# Fitting an antibody to a DUF6318 protein

An arginine ends the target chain, offering a long side chain to pack against and a positive tip for hydrogen bonds. It lies beside a patch of strands on a DUF6318 domain-containing protein from Micrococcaceae, and our binder is an antibody Fv. Every structure and outcome here is computed, and none is measured at the bench.

Target: MLPDVAKTETKEGLEAFAKYWFDLLNSAYQTGDVSGLQSVTDRNCEYCSKLTASLTTNYQGGRWLAGGKITTPAITTSFERSSDGNFQVILQVLQSPISYYETGGKEFRAASNGSNTGNVLLANYVDGAWRVNDLHPIR

Starting design: VH: EVQLQESGAELVRPGTSVKMSCKAAGYNLADYLMGWVKQRPGHGLEWIGDIVSGIGYINYNEKFKGKATLTADTSSSTAYMQLSSLTSEDSALYYCARVDTATSYAAEYWGQGTLVTVSA VL: DIVMTQSPASLSASVGETVTITCRASENIKKYVTWYQQKQGKSPQLLVYNANKLYEGVPSRFSGSGSGTQFSLKINSLQPEDFGSYYCQHTLSSPFTFGTGTKLEIK

The predicted pose of the binder on its target:
């Protein structure tokens, strides 16, 4: 559920929204349901679309994922609006290892390792709500 | 206004270590990347690595892993670089620079440089 | 590592001339090229990012162009303060390598 502070155009609101977005991504990894994540994500976010397409594929045909839990233990933003209306958020993103199963509990591909990555999220505040416009790992 | 003030020149012996500082003013150090760049005559500019202290992110050029150690102290608004096991190849001018992901990792603000001279 | 090759290595020109400095990447780096100017004894200064975006406060006589593997920095109507060294850098992926530099000297 979106925290009340995340509905505000403030530094704290943006940080809470960024955390919420990754909570939705985690939920998508746990369930295969990407609809919540997509409802707050711009369709032109290429990296976001790759994530959701991959998740949809991995949940087709009686397949599911185990693990892959996402947390965001550190989040920071300067809260400076760019000329195109975006705010930049930098996050530490942890993801546990993922196992890939099909019907009957058989692994259908090699498990992935966990990760600890830096990520840049771009969001804007339009009509009283935050949306994610772009996401990428820190290069 | 954003300003980066680096520590003074160092004359050091081979095999020792040196730690230089970069004090950031006019912005919150935790919110941006701080990059470090080496400049030697005849070798141009080399990116050493960068740090985002607000999330504990550090990225090194593989060439400098084991040579350079990047740290930061957000409370004093200061980033640090330590160079270890110094050789004559480490004699150079070292810059800190604030790097912004919004400009595709362009370095918008630079310190004045710290000159390191390694001499026997 | 992605290698950035600048040409020419040095260039002599007169005030008022137009010059072009080129940078070639060893692989496709999209638009992730940054140009810096460094005057003698000074820190580098940002001129252009994302191949063609002029940084705020940089004179409009500077312009960048290119994509993929070929990039250029153009300086129209050179001024006395434009003489110095110029570096390109890619930021597609680590390590963020610089070009070898171009020294621009007064004729």
């Amino acid at each position: 559920m979106l925290p009340d502070v995340a509905k505000t155009e403030t530094k704290e609101g943006l940080e809470a929204f960024a955390k919420y977005w990754f909570d939705l991504l985690n939920s998508a990894y746990q369930t295969g349901d990407v609809s919540g994540l997509q409802s707050v994500t711009d369709r032109n976010c290429e990296y976001c679309s790759k994530l959701t397409a991959s998740l949809t594929t991995n949940y087709q045909g009686g397949r599911w994922l185990a693990g892959g839990k996402i947390t965001t233990p550190a989040i920071t933003t300067s809260f400076e609006r760019s000329s195109d209306g975006n705010f930049q958020v930098i996050l530490q993103v942890l993801q546990s290892p993922i196992s890939y199963y099909e019907t009957g509990g058989k692994e259908f591909r090699a498990a992935s390792n966990g990760s600890n990555t830096g990520n840049v999220l771009l969001a804007n505040y339009v009509d009283g709500a935050w949306r994610v416009n772009d996401l990428h790992p820190i290069r | 206004e954003v300003q980066l003030q680096e520590s003074g020149a160092e004359l050091v012996r081979p095999g020792t270590s040196v730690k230089m500082s970069c004090k950031a003013a006019g912005y919150n150090l935790a919110d941006y990347l701080m990059g470090w760049v080496k400049q030697r005559p005849g070798h141009g500019l080399e990116w050493i690595g960068d740090i985002v202290s607000g999330i504990g992110y550090i990225n090194y050029n593989e060439k400098f892993k084991g040579k350079a150690t990047l740290t930061a102290d957000t409370s004093s608004s200061t980033a640090y670089m330590q160079l270890s096991s110094l050789t004559s190849e480490d004699s150079a001018l070292y810059y800190c620079a604030r790097v912004d992901t919004a400009t595709s990792y362009a370095a918008e603000y630079w310190g004045q440089g710290t000159l390191v001279t390694v001499s026997a | 590592d992605i290698v950035m090759t600048q040409s020419p290595a040095s260039l002599s020109a007169s005030v008022g001339e137009t010059v072009t400095i080129t940078c070639r990447a060893s692989e496709n780096i999209k638009k992730y090229v940054t140009w810096y100017q460094q005057k003698q004894g000074k820190s580098p200064q940002l001129l252009v990012y994302n191949a063609n975006k002029l940084y705020e406060g940089v004179p409009s006589r500077f312009s960048g162009s290119g994509s993929g593997t070929q990039f250029s920095l153009k300086i129209n109507s050179l001024q006395p303060e434009d003489f110095g060294s110029y570096y390109c850098q890619h930021t597609l992926s680590s390590p963020f390598t610089f070009g070898t530099g171009t020294k621009l000297e007064i004729k």

H: marks the heavy chain and L: the light, each numbered sequentially; unprefixed residues are the target's. Each round mutates the best design so far, the parent sequence.

At the start, H:Asp31 and H:Tyr32 meet the stretch from Thr76 to Glu80. H:Val52 and H:Ile55 cover Ile90, H:Tyr57 rests on Ile138, and H:Tyr105, L:Tyr32 and L:Phe96 gather around the terminal Arg139.

## Round 1: aspartate in place of both H:Ser104 and L:Leu92

With these two aspartates, does the binder become less sticky toward the target?

Prediction: No, about equally sticky, so the parent sequence stays.

Both original residues graze Arg139. H:Asp104, in CDR-H3, forms a salt bridge with it, while L:Asp92 stays marginal, and the L:Thr91 backbone gains a hydrogen bond to the arginine. The charge pairing may only repay the cost of shedding water.

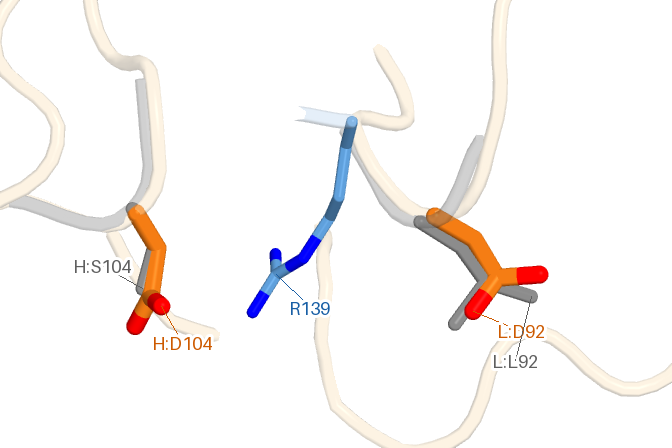
Aspartates in place of H:Ser104 and L:Leu92 near Arg139, with old side chains gray, new ones orange and target residues blue. Each close-up shows one of several predicted models, with close polar atoms joined by dashes; the text counts only contacts that most of the models share.

## Round 2: alanine in place of L:Val33, arginine in place of L:Tyr55

What is your verdict on L:Ala33 with L:Arg55: a help, a hindrance, or neither for binding?

Prediction: A help, and this becomes the parent sequence.

Neither position, in CDR-L1 and CDR-L2 respectively, holds a steady target contact before or after. Elsewhere, H:Tyr105 gains packing and a hydrogen bond with His136, and L:Ser94 pairs backbone to backbone with Arg139. The effect seems indirect, perhaps a resettling of the loops.

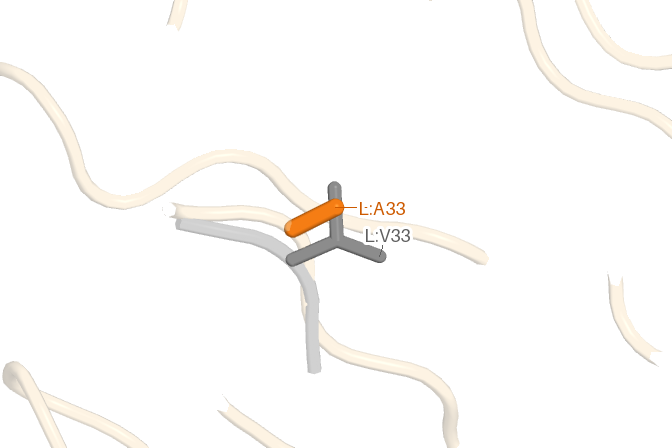
Alanine in place of L:Val33, with no target residue close enough to draw.

## Round 3: glutamine in place of H:Asp31, arginine in place of H:Tyr105

Does H:Gln31 with H:Arg105 hold the target more firmly than the parent sequence does?

Prediction: No, far less firmly, and we drop both.

H:Gln31 keeps its packing and trades a hydrogen bond to Thr76 for one to the Thr77 backbone. H:Tyr105 lies against His136, Ile138 and Arg139, whereas the arginine merely brushes Ile138; L:Tyr32 and L:Ser94 also release Arg139. Swapping a ring for a positive charge beside another arginine is the likelier cause.

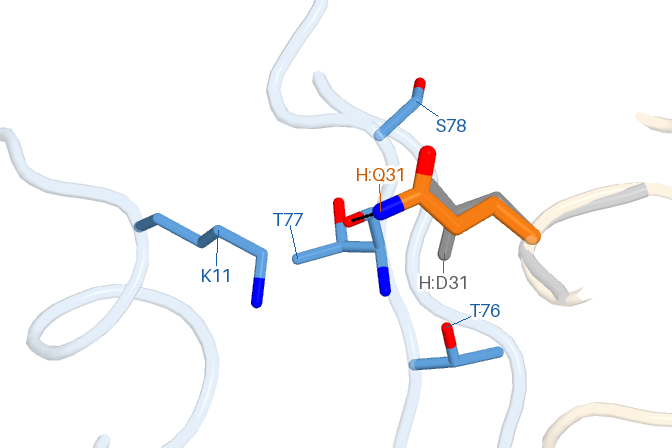
Glutamine in place of H:Asp31, beside Thr76, Thr77 and Ser78.

## Round 4: aspartate in place of H:Ile55, asparagine in place of L:Thr91

Is the variant with H:Asp55 and L:Asn91 worse at binding than the parent sequence?

Prediction: Yes, far worse, so it is set aside.

No reliable pose emerges, leaving the new contacts unknown. In the parent, L:Thr91 only skims Arg139, but H:Ile55 in CDR-H2 packs against Ala74, Ile90, Leu91 and Gln92. A carboxylate probably suits that largely nonpolar surface poorly.

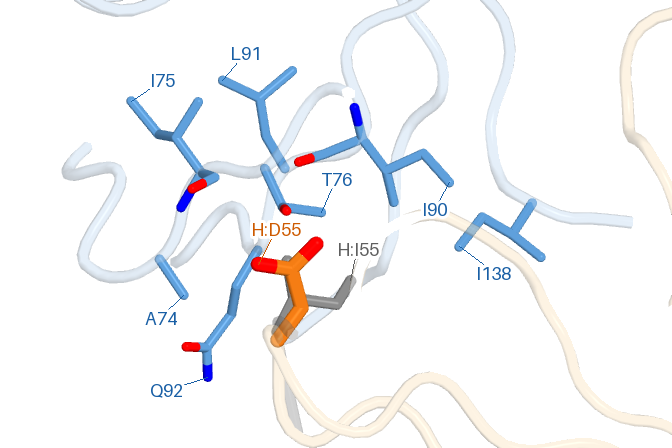
Aspartate in place of H:Ile55, laid onto the earlier design's pose near Ala74, Ile90, Leu91 and Gln92.

## Round 5: histidine in place of H:Val52, leucine in place of H:Tyr57, asparagine in place of L:Tyr32

With H:His52, H:Leu57 and L:Asn32, does the binder become less sticky?

Prediction: No, stickier, and all three carry forward.

H:His52 still packs on Ile90 and H:Leu57 on Ile138. L:Asn32 keeps a hydrogen bond to Arg139 without the ring's packing. H:Asn59 bonds to the Arg139 backbone, while the bonds from H:Asp31 to Thr76 and H:Tyr105 to His136 lapse. These contacts do not explain the gain.

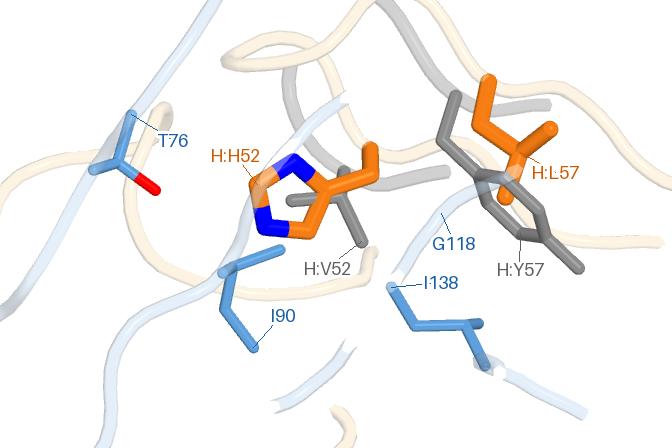
Leucine in place of H:Tyr57 and histidine in place of H:Val52, near Ile90 and Ile138.

## Round 6: tyrosine in place of H:Leu57, aspartate in place of H:Thr103

Is H:Tyr57 with H:Asp103 a help, a hindrance, or neither?

Prediction: A help, giving us a new parent sequence.

The restored tyrosine packs on Ile138, as leucine does. H:Thr103 has no steady contact, but H:Asp103 hydrogen-bonds to Arg139 through its own backbone. New bonds join H:Tyr32 to Ser78, and both H:Tyr105 and the H:Thr101 backbone to His136, though H:Asn59 loses its bond and H:Thr101 leaves Val120. CDR-H3 may be better seated, through either mutation.

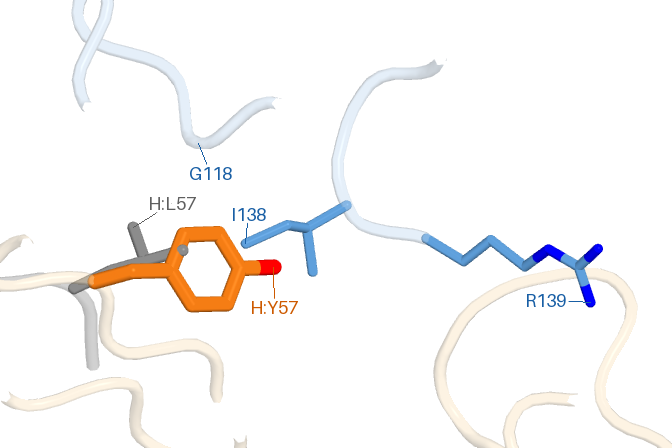
Tyrosine in place of H:Leu57, near Gly118, Ile138 and Arg139.

## Round 7: arginine in place of H:Ser104, aspartate in place of L:Asn32

Do H:Arg104 and L:Asp32 leave the target bound more firmly?

Prediction: No, much less firmly, and the parent sequence stands.

L:Asp32 turns a hydrogen bond with Arg139 into a salt bridge, while H:Arg104 loses the serine's faint touch. Repulsion between the arginines could be responsible, but the aspartate is not tested alone.

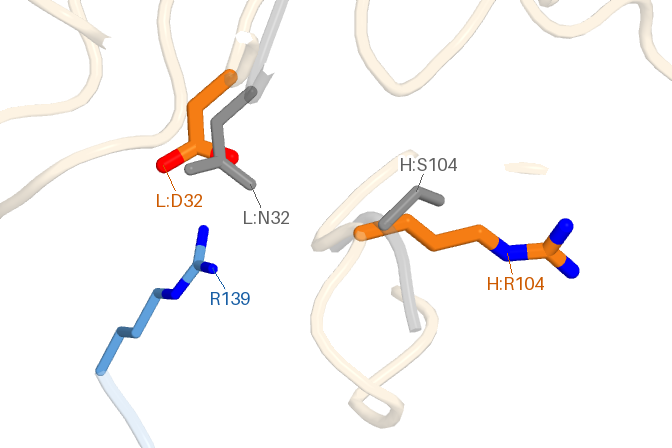
Aspartate in place of L:Asn32 and arginine in place of H:Ser104, near Arg139.

## Round 8: tyrosine in place of both H:His52 and L:Leu92

Is this double tyrosine variant worse at binding than the parent sequence?

Prediction: Yes, worse, so neither is kept.

H:Tyr52 packs on Ile90 like the histidine, L:Tyr92 stays at the fringe of Arg139, and H:Asp31 regains its bond to Thr76. The larger rings may crowd their neighbours, but the contacts show no clear cause.

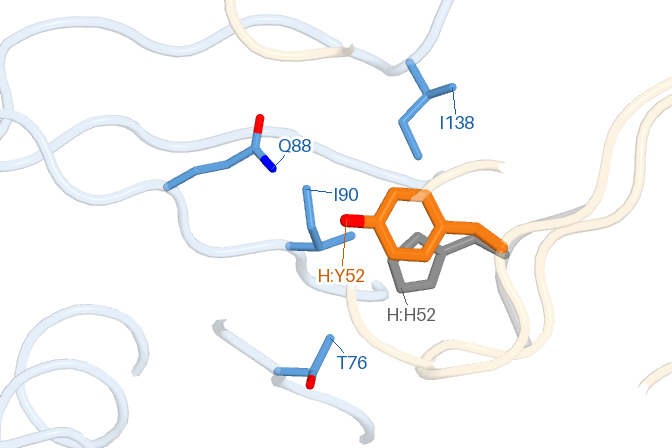
Tyrosine in place of H:His52, near Thr76, Gln88 and Ile90.

## Round 9: aspartate in place of H:Asn59, histidine in place of L:Ser94

With H:Asp59 and L:His94, does the binder become less sticky?

Prediction: No, about as sticky, and we keep the parent sequence.

H:Asp59 gives up the asparagine's slight contact with Arg139. In CDR-L3, L:His94 replaces the serine's backbone pairing with packing on Arg139 and a hydrogen bond to its backbone. This looks like an even trade.

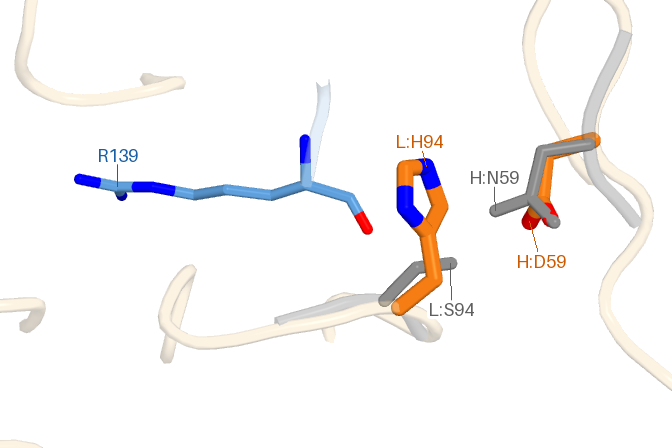
Histidine in place of L:Ser94 and aspartate in place of H:Asn59, near Arg139.

## Round 10: serine in place of H:Tyr32, glutamine in place of H:Tyr105

Your verdict on H:Ser32 with H:Gln105: help, hindrance, or neither?

Prediction: A large hindrance, so both are discarded.

In CDR-H1, the short serine loses the tyrosine's hold on Ser78 and Glu80. H:Gln105 bonds to the backbone of Pro137 and Ile138 and still contacts Arg139, but abandons His136. Arg139 gains a salt bridge with H:Asp50 while losing bonds to H:Asp103, L:Asn32 and L:Thr91. The new contacts apparently cannot replace the two rings.

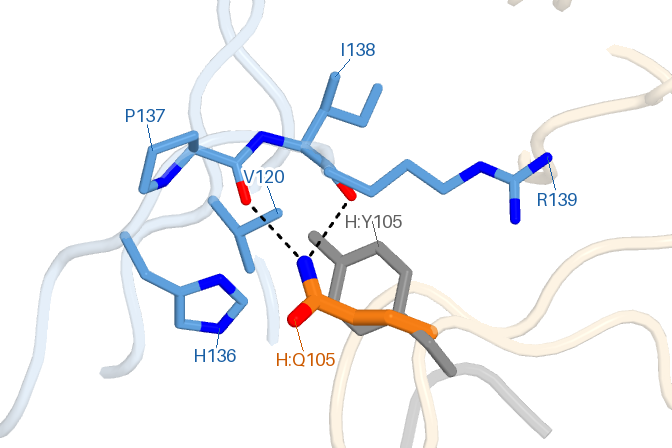
Glutamine in place of H:Tyr105, near His136, Pro137, Ile138 and Arg139.

## Round 11: asparagine in place of H:Ala30, methionine in place of H:Thr101, valine in place of H:Ala102

Do H:Asn30, H:Met101 and H:Val102 hold the target more firmly?

Prediction: No, far less firmly; the parent sequence remains.

H:Asn30, like alanine, hardly reaches Thr76. H:Met101 packs on Ile90 and H:Val102 on Gln88 and Leu122, but both positions lose their hydrogen bonds to Gln88. Leaving that amide without these partners may cost more than nonpolar packing returns.

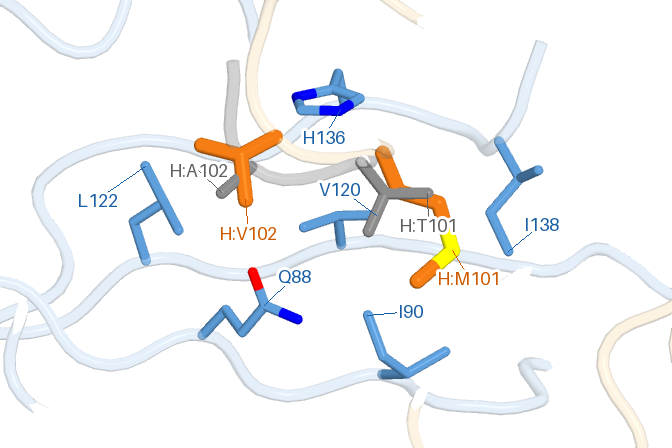
Methionine in place of H:Thr101 and valine in place of H:Ala102, near Gln88, Ile90 and Leu122.

## Round 12: lysine in place of H:Gly54, tryptophan in place of H:Tyr105

Is the variant with H:Lys54 and H:Trp105 worse at binding?

Prediction: Yes, much worse, and it goes no further.

The lysine packs on Thr76, which glycine only grazes. Tryptophan covers Val120, His136 and Ile138, but loses Arg139 and the tyrosine's hydrogen bonds. H:Tyr32 also leaves Ser78. An aromatic ring alone may not suffice, though losing glycine's flexibility could matter too.

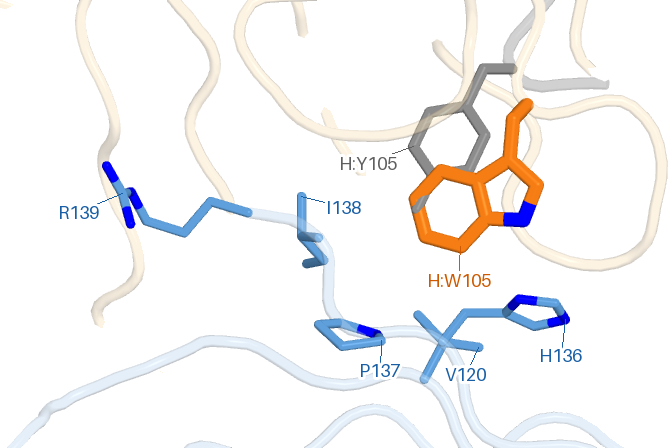
Tryptophan in place of H:Tyr105, near Val120, His136, Ile138 and Arg139.

## Round 13: valine in place of H:Ile55, histidine in place of H:Tyr105, threonine in place of L:Ser93

With H:Val55, H:His105 and L:Thr93, does the binder become less sticky?

Prediction: Yes, far less sticky, so none is retained.

Valine keeps the isoleucine's partners, and L:Thr93 loses only a glancing contact with Arg139. H:His105 leaves His136 and scarcely meets Arg139, while H:Thr101 loses its bonds to Gln88 and His136. The shorter reach at H:105 is the main suspect.

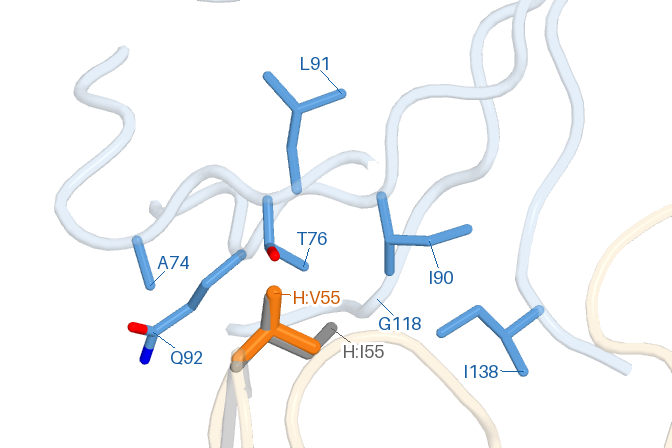
Valine in place of H:Ile55, near Ala74, Ile90, Leu91 and Gln92.

## Round 14: threonine in place of H:Asp103, tyrosine in place of L:Asn32

Is restoring H:Thr103 and L:Tyr32 a help, a hindrance, or neither?

Prediction: A large hindrance, leaving the parent sequence in place.

L:Tyr32 keeps the hydrogen bond to Arg139 and adds packing, but H:Thr103 loses the backbone bond to it. The bonds from H:Tyr32 to Ser78 and H:Thr101 to His136, which arrive with H:Asp103 in round 6, disappear too. This suggests the aspartate helps position CDR-H3, without isolating its effect.

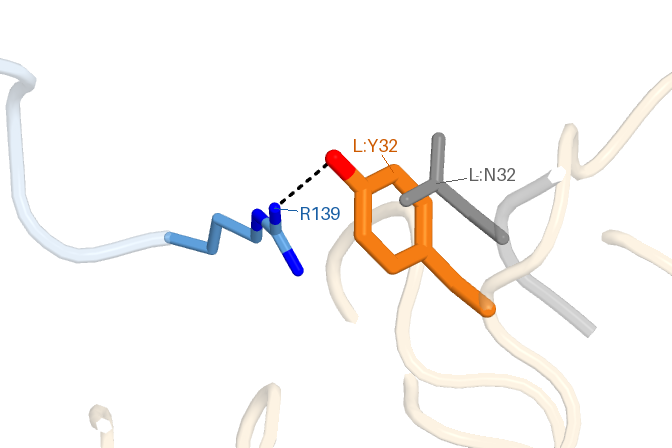
Tyrosine in place of L:Asn32, beside Arg139.

## What this target wants

The best design comes from round 6, with a confidently modelled interface and predicted binding far better than the start's. It carries H:His52, H:Asp103, L:Asn32, L:Ala33 and L:Arg55.

Final design: VH: EVQLQESGAELVRPGTSVKMSCKAAGYNLADYLMGWVKQRPGHGLEWIGDIHSGIGYINYNEKFKGKATLTADTSSSTAYMQLSSLTSEDSALYYCARVDTADSYAAEYWGQGTLVTVSA VL: DIVMTQSPASLSASVGETVTITCRASENIKKNATWYQQKQGKSPQLLVYNANKLREGVPSRFSGSGSGTQFSLKINSLQPEDFGSYYCQHTLSSPFTFGTGTKLEIK

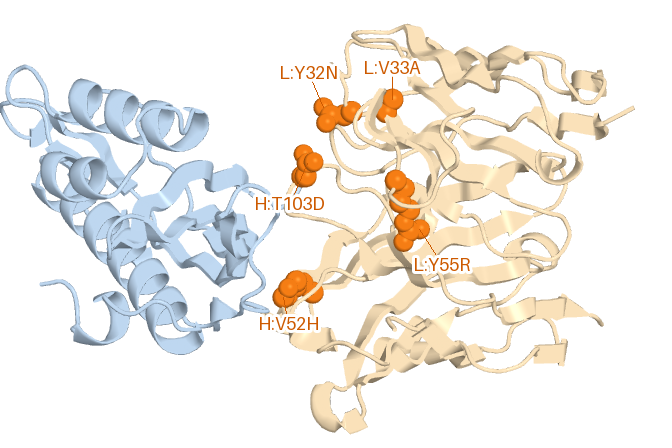
The whole final complex, target pale blue and binder pale orange, with side chains that differ from the start as orange spheres.

The predictions favor surrounding Arg139 with hydrogen bonds, from L:Asn32 and the backbones of H:Asp103, L:Thr91 and L:Ser94, plus aromatic packing from L:Phe96 and H:Tyr105. That tyrosine also bonds to His136, and every variant replacing it fares far worse, although each carries other mutations.

They also favor nonpolar H:Ile55 and the compact H:His52 ring over Ile90, H:Tyr57 on Ile138, and H:Tyr32 reaching Ser78 and Glu80. Gln88 appears best served by small residues at H:101 and H:102 that preserve its hydrogen bonds.

The predictions argue against a charge at H:55, extra arginines near Arg139, and trading the Gln88 bonds for bulk. Nor do they reward salt bridges for their own sake: no variant adding one to Arg139 improves on its parent sequence.